The target is PncC from Microbulbifer, a nicotinamide-nucleotide amidohydrolase, which converts nicotinamide mononucleotide to nicotinic acid mononucleotide. The chain shown may be only one domain of the protein.

Target sequence: MVDHGEITMLAQKLGEELGKRHWFATSAESCTGGAIAAAITTISGASNWFDGSIVSYADRIKHSVLGVDVKDLKQFGAVSEPVARQMACGVLAMMDANLSVAVSGIAGPNGGTEEKPVGTVWIAWAHAEGQEPVQIDARCFHFQGDRATVQAQAVVEAIKGMLAILDDHPV

The binder is a nanobody, numbered here sequentially along its chain.

Starting binder sequence: QVQLQESGGGLVQAGGSLRLSCAASGSISSFNRVGWYRQAPGKQRELVAVIIRRRISYADSVKGRFTISRDNAKNTVYLQMDSLRPEDTAVYYCNAQSFGPGAEDYWGQGTQVTVSS

Here is the predicted structure of the unmutated complex.
């Protein structure tokens, strides 16, 4: 079970590390429904490193707002590496941020398949400084538990991945 | 309506270079996203390179070898492809997209790139 105190501690650390670098972070959220943004905005002073997020729940919004390719959505589905990578890159560009995370997955209790069972969540992170090309990484997770537990685990891993990127970019 | 036309494809030996051009029939300065995709026979289409606003991104398989650019004055998007490999063989498609409700999404017809070993 994910500890809500853990999420708050991770968000506090995220804000500290972003502040040191004068970086802004953002998120593109599907299955988490805005829970990453909610975690971030519990932190006093978050406006110094966070401007907003996109909840791209429907495929149409992934395409029209984040620029995810319609053919990729049809071929790979929304819960896929190509879609998560495009969501992360799209929201990074749209929010003019330095660091982004995108989450697309099957929180359940329904919607799973044999290939992508309930608990399958793709998370992608994108980062860039100045005019350098965007760097994108993605991972597939297989979380256990009910819908709320899957969503909470996705929030934890999304923030941890952002922190890992910041660790690779010392002040 | 904007029409996109790719050119610059062809046959090239491994290690060689090609420059693809995507000419638009109208202004592309208002398109937030321009990019190149490719599709090899029997493979799914993949994103190769994209400019979203002022950010540029590349597929891992082409980083350091390919360079995307745009020239708004000429309404043209380019893909410079260096150090070509046989696995780069594909039809390359240009794409331009605006964002928001009623977003426009234009695709070219594609240009064949064949890299021989």
């Amino acid at each position: 079970m994910v500890d809500h105190g853990e999420i708050t501690m991770l968000a506090q650390k995220l804000g500290e590390e972003l502040g040191k670098r004068h970086w802004f972070a953002t998120s593109a959220e599907s299955c988490t429904g805005g829970a990453i943004a909610a975690a971030i905005t519990t932190i006093s002073g978050a406006s110094n490193w966070f401007d907003g997020s996109i909840v791209s729940y429907a495929d149409r919004i992934k395409h029209s707002v984040l620029g995810v390719d319609v053919k990729d959505l049809k071929q790979f589905g929304a819960v896929s590496e190509p879609v998560a990578r495009q969501m992360a890159c799209g929201v990074l560009a749209m929010m003019d941020a330095n660091l982004s995370v995108a989450v697309s997955g099957i929180a359940g209790p329904n919607g799973g398949t044999e290939e992508k069972p309930v608990g399958t969540v793709w998370i992608a992170w994108a980062h860039a400084e100045g005019q350098e090309p965007v760097q994108i990484d993605a991972r597939c997770f297989h979380f256990q538990g009910d819908r709320a537990t899957v969503q909470a685990q996705a929030v934890v891993e999304a923030i941890k991945g952002m922190l890992a990127i910041l660790d690779d970019h010392p002040v | 309506q904007v029409q996109l036309q790719e050119s610059g494809g062809g046959l090239v030996q491994a290690g060689g270079s090609l420059r693809l051009s995507c000419a638009a029939s109208g202004s592309i300065s208002s398109f937030n996203r321009v990019g190149w995709y490719r599709q090899a026979p029997g493979k799914q289409r993949e994103l190769v390179a994209v400019i979203i606003r002022r950010r540029i991104s590349y597929a891992d398989s082409v980083k350091g070898r390919f360079t995307i650019s745009r020239d708004n004055a000429k309404n043209t998007v380019y893909l410079q492809m260096d150090s070509l490999r046989p696995e780069d063989t594909a039809v390359y498609y240009c794409n331009a997209q605006s964002f928001g409700p009623g977003a426009e999404d234009y695709w070219g017809q594609g240009t064949q790139v064949t890299v021989s070993s």

The site combines helix faces with the loops between them. Target residues L66, A93, M94 and V134 offer nonpolar surface, D69 and D96 carry negative charge, and K71 and R85 carry positive charge. H63 and S64 sit at one edge, and P133 and V134 at another. In the starting model, the binder's CDR2 (I52 to Y58) lies over A93, D96 and the 128–134 stretch, while its CDR3 (Q97 to D105) covers H63 to G67. Framework residue R45 pairs with target D69, and D60 with target R85.

All structures and outcomes below are computed: each effect comes from a structure prediction model's view of the interface, and no experiment has confirmed any of them.

**Trial 1: R55I, Q97N, A103L, D105Y**

With R55I, Q97N, A103L and D105Y made together in the starting binder, predicted binding to the target goes down by a large margin. In the parent sequence, R55 lies against A93, A128 and V134 and H-bonds to the backbone of A97 and G130. Q97 H-bonds to the backbone of H63, A103 touches S64, and D105 rests on H63. The model cannot place the variant reliably, so its new contacts are unknown. Isoleucine cannot make R55's H-bonds, which may contribute, but the four mutations are not separated. The parent sequence stays.

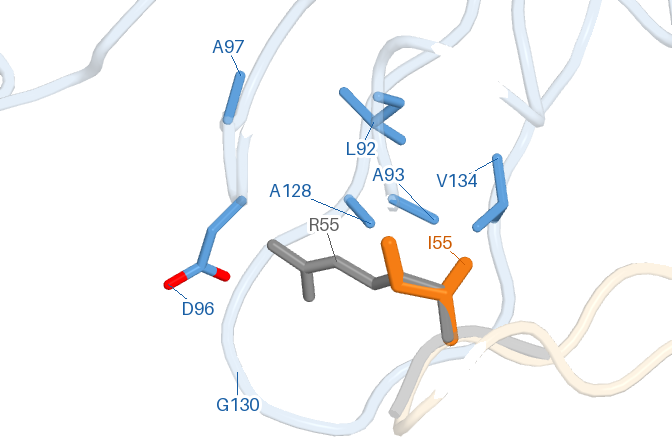
R55I laid onto the earlier pose, with the old side chain gray, the new one orange and target residues L92, A93, D96, A97, A128, G130 and V134 blue. Each close-up shows one of several predicted models, with close polar atoms joined by dashes; the text counts only contacts that most of the models share.

**Trial 2: D105E**

Should D105E be adopted, the target is predicted to be held much more weakly. D105, in CDR3, sits against target H63. Glutamate keeps the negative charge and adds one carbon of length, yet the model loses confidence in how the binder docks. The extra length is a possible cause, since charge is unchanged. The starting sequence remains the parent.

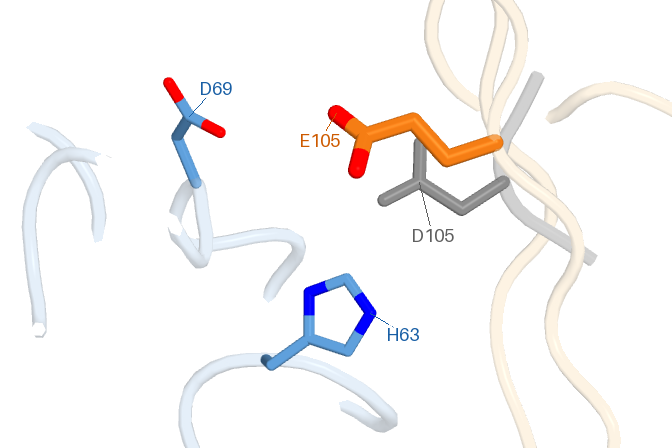
D105E in CDR3, shown with target residues H63 and D69.

**Trial 3: I52F, R54M, I56Y, F99W**

Relative to the parent sequence, the set I52F, R54M, I56Y and F99W is predicted to strongly disfavor complex formation with the target. Before the change, I52 fills space beside C89 and A93, R54 forms a salt bridge with D96, I56 shares a backbone-to-backbone H-bond with V134, and F99 covers L66, G67 and M94. No dependable arrangement emerges afterwards. Methionine has no charge to offer D96, a plausible part of the loss, though any of the four could be responsible. None is kept.

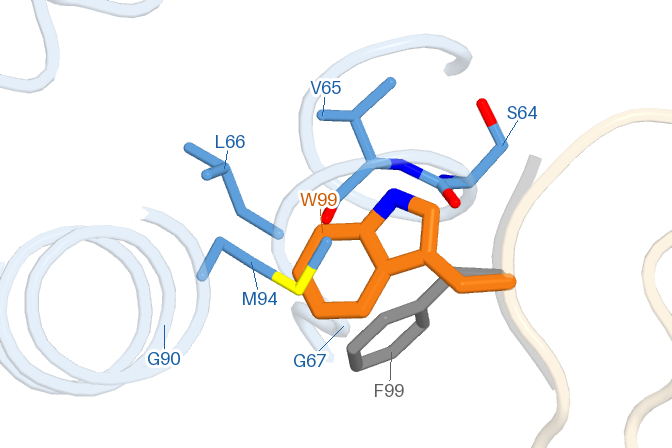
F99W laid onto the earlier pose, with target residues S64, V65, L66, G67, G90 and M94.

**Trial 4: R55L**

R55L alone is predicted to diminish affinity, and by a lot. R55 reaches across A93, A128 and V134 and H-bonds to the backbone of A97 and G130. Leucine could still offer nonpolar contact but has nothing to H-bond with, which probably matters here. The variant's docking is too uncertain to read new contacts from, and R55 stays.

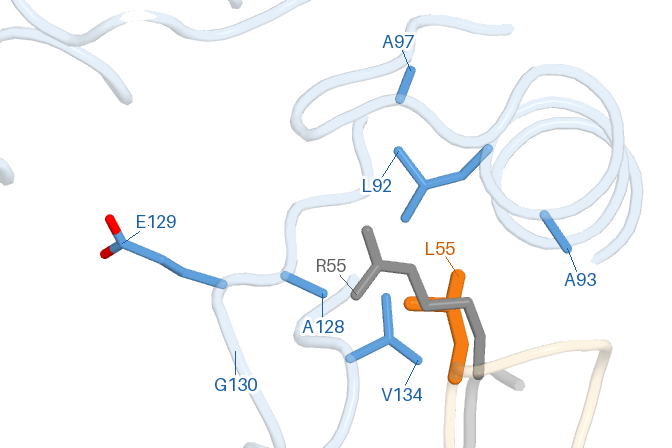
R55L in CDR2, with target residues L92, A93, A97, A128, E129, G130 and V134.

**Trial 5: F99Y**

The F99Y variant shows far poorer predicted binding. F99 lies against L66, G67 and M94, a largely nonpolar patch. Tyrosine keeps the aromatic ring and adds a hydroxyl; placing that polar group near L66 and M94 may be unfavorable. The model settles on no trustworthy placement, and F99 is retained.

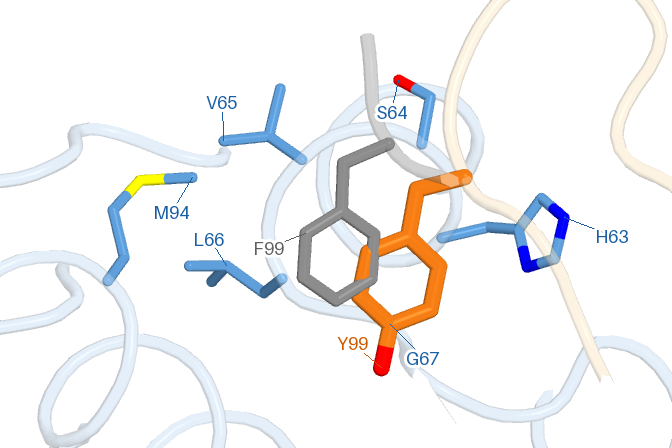
F99Y in CDR3, with target residues H63, S64, V65, L66, G67 and M94.

**Trial 6: D105S**

Once D105S is introduced, the binder becomes a much weaker binder by prediction. Serine is shorter than aspartate and uncharged, so it likely gives up some of D105's contact with H63. How the variant meets the target cannot be resolved with confidence. D105 stays in the parent sequence.

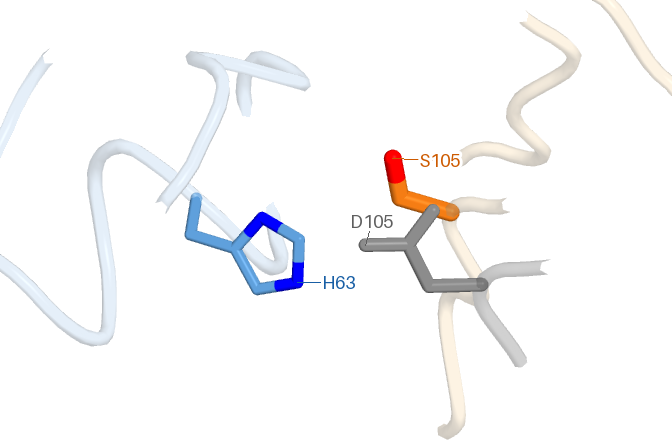
D105S in CDR3, with target residue H63.

**Trial 7: I52L**

If you make I52L in this binder, predicted binding to the target goes down sharply. I52 nestles beside C89 and A93. Leucine is equally nonpolar and has the same number of atoms, but it branches at a different point, so the likely issue is shape. The variant has no reliable docked model to test that idea, and I52 is kept.

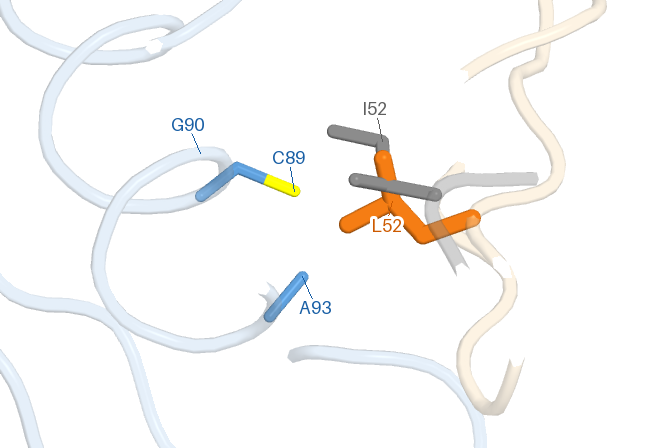
I52L laid onto the earlier pose, with target residues C89, G90 and A93.

**Trial 8: R55K**

Should R55K be adopted, the target is predicted to be held far more weakly. Lysine preserves the positive charge but has a single amine in place of arginine's larger guanidinium group. R55 contacts A93, A128 and V134 while H-bonding to the backbone of A97 and G130; lysine probably cannot cover all of that at once. The predicted placement is again unreliable, and R55 stays.

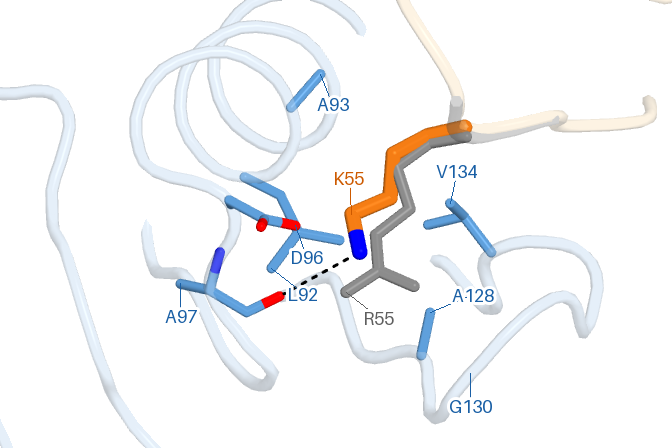
R55K in CDR2, with target residues L92, A93, D96, A97, A128, G130 and V134.

**Trial 9: F99L**

Relative to the parent sequence, F99L is predicted to favor complex formation with the target, and by a large margin. F99 touches L66, G67 and M94; L99 keeps only the contact with M94. Leucine is smaller and still nonpolar, which may suit this patch, but a shorter contact list does not explain so large a gain. L99 is carried forward, and the sequence containing it becomes the parent.

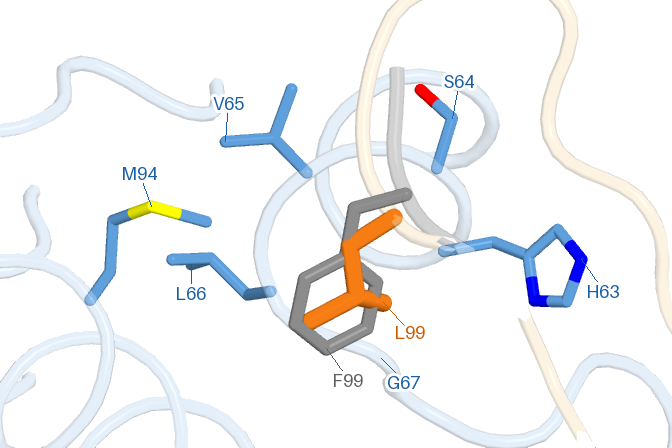
F99L in CDR3, with target residues H63, S64, V65, L66, G67 and M94.

**Trial 10: I52A**

I52A is predicted to diminish affinity greatly. Isoleucine at this position fills space against C89 and A93. Alanine is nonpolar too, but much smaller, and probably leaves part of that space empty. The variant gives no clear docked arrangement. The parent sequence keeps I52 along with L99.

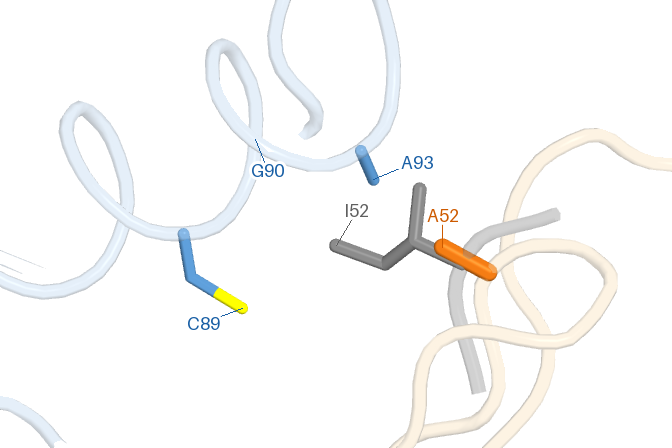
I52A laid onto the earlier pose, with target residues C89, G90 and A93.

**Trial 11: R53Y, Q97R, P101L, D105E**

The variant combining R53Y, Q97R, P101L and D105E shows better predicted binding, a plain gain. Y53 touches A93 as well as M94, where R53 met only M94. Q97 had one H-bond, to the backbone of H63; R97 H-bonds to H63's backbone and side chain and to the backbone of G67, and forms a salt bridge with D69. Position 101 has no lasting contact before or after. E105 trades D105's contact with H63 for an uneasy place near D69, also negative.

Nearby, R33 now pairs with D69, while R45 gives up that pairing. R97's added charge and reach plausibly help, but the four mutations are not tested apart. All four join L99 in the new parent sequence.

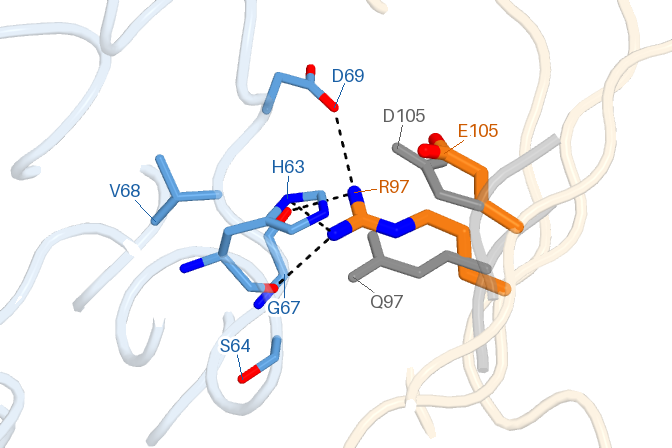
Q97R and D105E in CDR3, with target residues H63, S64, G67, V68 and D69.

**Trial 12: R33G, I52Y, L99F, G100S**

Once R33G, I52Y, L99F and G100S are introduced, the binder is predicted to become a much weaker binder. In the parent sequence, R33 forms a salt bridge with D69, I52 rests on A93, L99 rests on G67, and G100 shares a backbone-to-backbone H-bond with S64. Glycine has no side chain to reach D69, one likely cost among several that cannot be separated. The variant's pose is not credible enough to interpret, and the parent is unchanged.

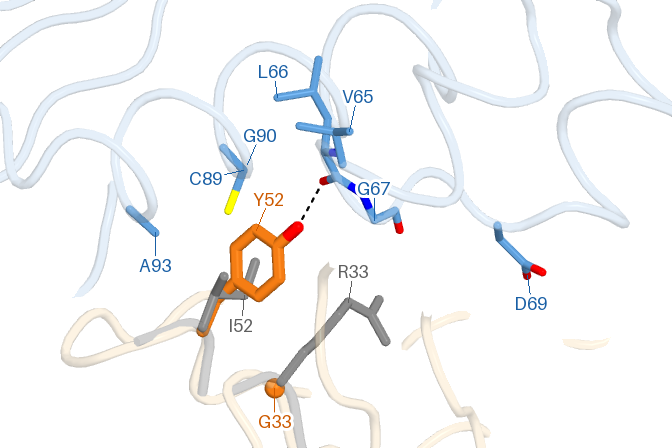
I52Y and R33G, with target residues V65, L66, G67, D69, C89, G90 and A93.

**Trial 13: R55W, S57V, Y58W, G100Y**

If you make R55W, S57V, Y58W and G100Y together in this binder, predicted binding to the target goes down steeply. R55 here has a salt bridge with D96 besides its H-bonds to the backbone of A97 and G130. S57 makes only slight contact with C89, V134 and I136, Y58 lies on P133, and G100 H-bonds backbone to backbone with S64. Tryptophan cannot replace R55's charge, which may weigh heavily, but the set hides each mutation's share. With no firm model of the result, the parent stays.

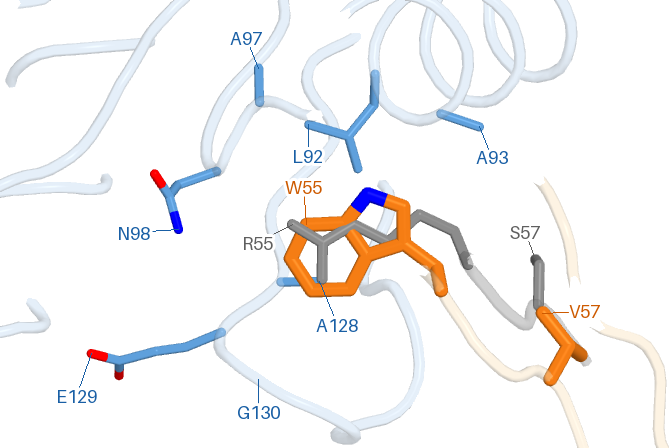
R55W and S57V in CDR2, with target residues L92, A93, A97, N98, A128, E129 and G130.

**Trial 14: Y53E, S57D, Y58V, E105D**

Should Y53E, S57D, Y58V and E105D be adopted together, the target is predicted to be held much more weakly. Y53 lies against A93 and M94, S57 grazes C89, V134 and I136, Y58 covers P133, and E105 sits near the like-charged D69. A charged glutamate is a poor match for the nonpolar A93 and M94, a possible factor among four. The model offers no dependable contacts for the variant, and none of the mutations is kept.

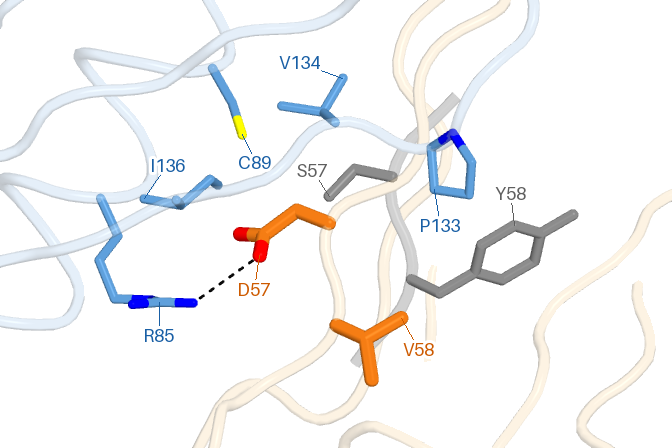
S57D and Y58V in CDR2, with target residues R85, C89, P133, V134 and I136.

**Trial 15: R33M**

Relative to the parent sequence, R33M is predicted to favor complex formation with the target, a plain improvement. R33's salt bridge with D69 disappears, and M33 lies against G67 instead. R45 takes up a salt bridge with D69 and also contacts K71, despite their like charges. Y37 loses its H-bond to D69, and R97 its salt bridge there. Perhaps fewer positive side chains competing for D69 is an advantage, with R45 able to fill the role. M33 is carried forward.

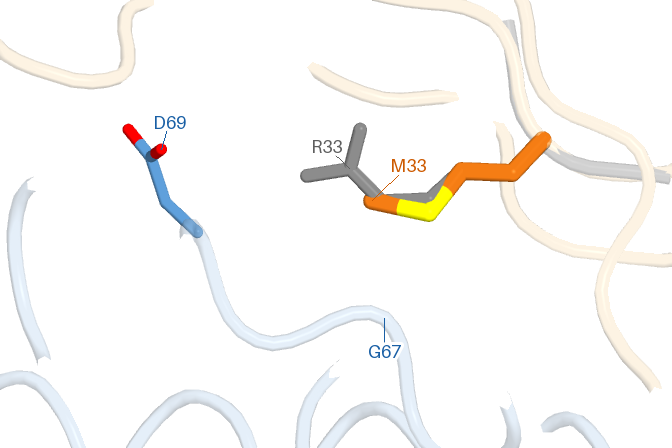
R33M in CDR1, with target residues G67 and D69.

**The best design**

The overall best is the sequence from trial 15, carrying R33M, R53Y, Q97R, F99L, P101L and D105E. It is predicted to bind far better than the starting binder, with a confidently modelled interface.

Final binder sequence: QVQLQESGGGLVQAGGSLRLSCAASGSISSFNMVGWYRQAPGKQRELVAVIIYRRISYADSVKGRFTISRDNAKNTVYLQMDSLRPEDTAVYYCNARSLGLGAEEYWGQGTQVTVSS

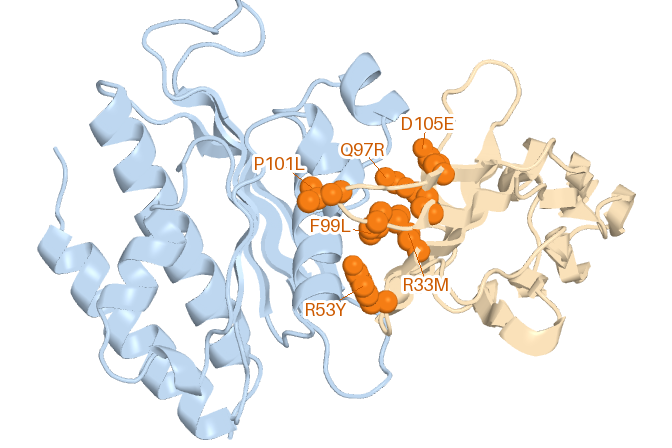
The whole final complex, with the target pale blue, the binder pale orange and the side chains that differ from the start as orange spheres.

**What this target wants from a binder**

The predictions favor arginine at position 55, reaching A93, A128 and V134 while H-bonding to the backbone of A97 and G130. Leucine and lysine each fail there alone, so neither nonpolar bulk nor positive charge is enough. Position 52, beside A93, favors isoleucine: leucine and alanine both fail alone, and the larger aromatics fail only within sets.

Position 99 favors a nonpolar side chain of modest size near G67 and M94. Leucine beats phenylalanine, and tyrosine's added hydroxyl is best avoided. Position 33 favors methionine over arginine, provided another residue, here R45, pairs with D69.

Other lessons are less certain. R97 and Y53 make good use of H63, G67, A93 and M94, but arrive in a group. Position 105 depends on its surroundings: glutamate fails alone in the starting binder, yet is accepted alongside the trial 11 changes and H-bonds to H63 in the final model. It seems sensible to keep R54 facing D96, D60 facing R85, Y58 on P133, and the backbone H-bonds of I56 and G100, though no trial isolates any of these.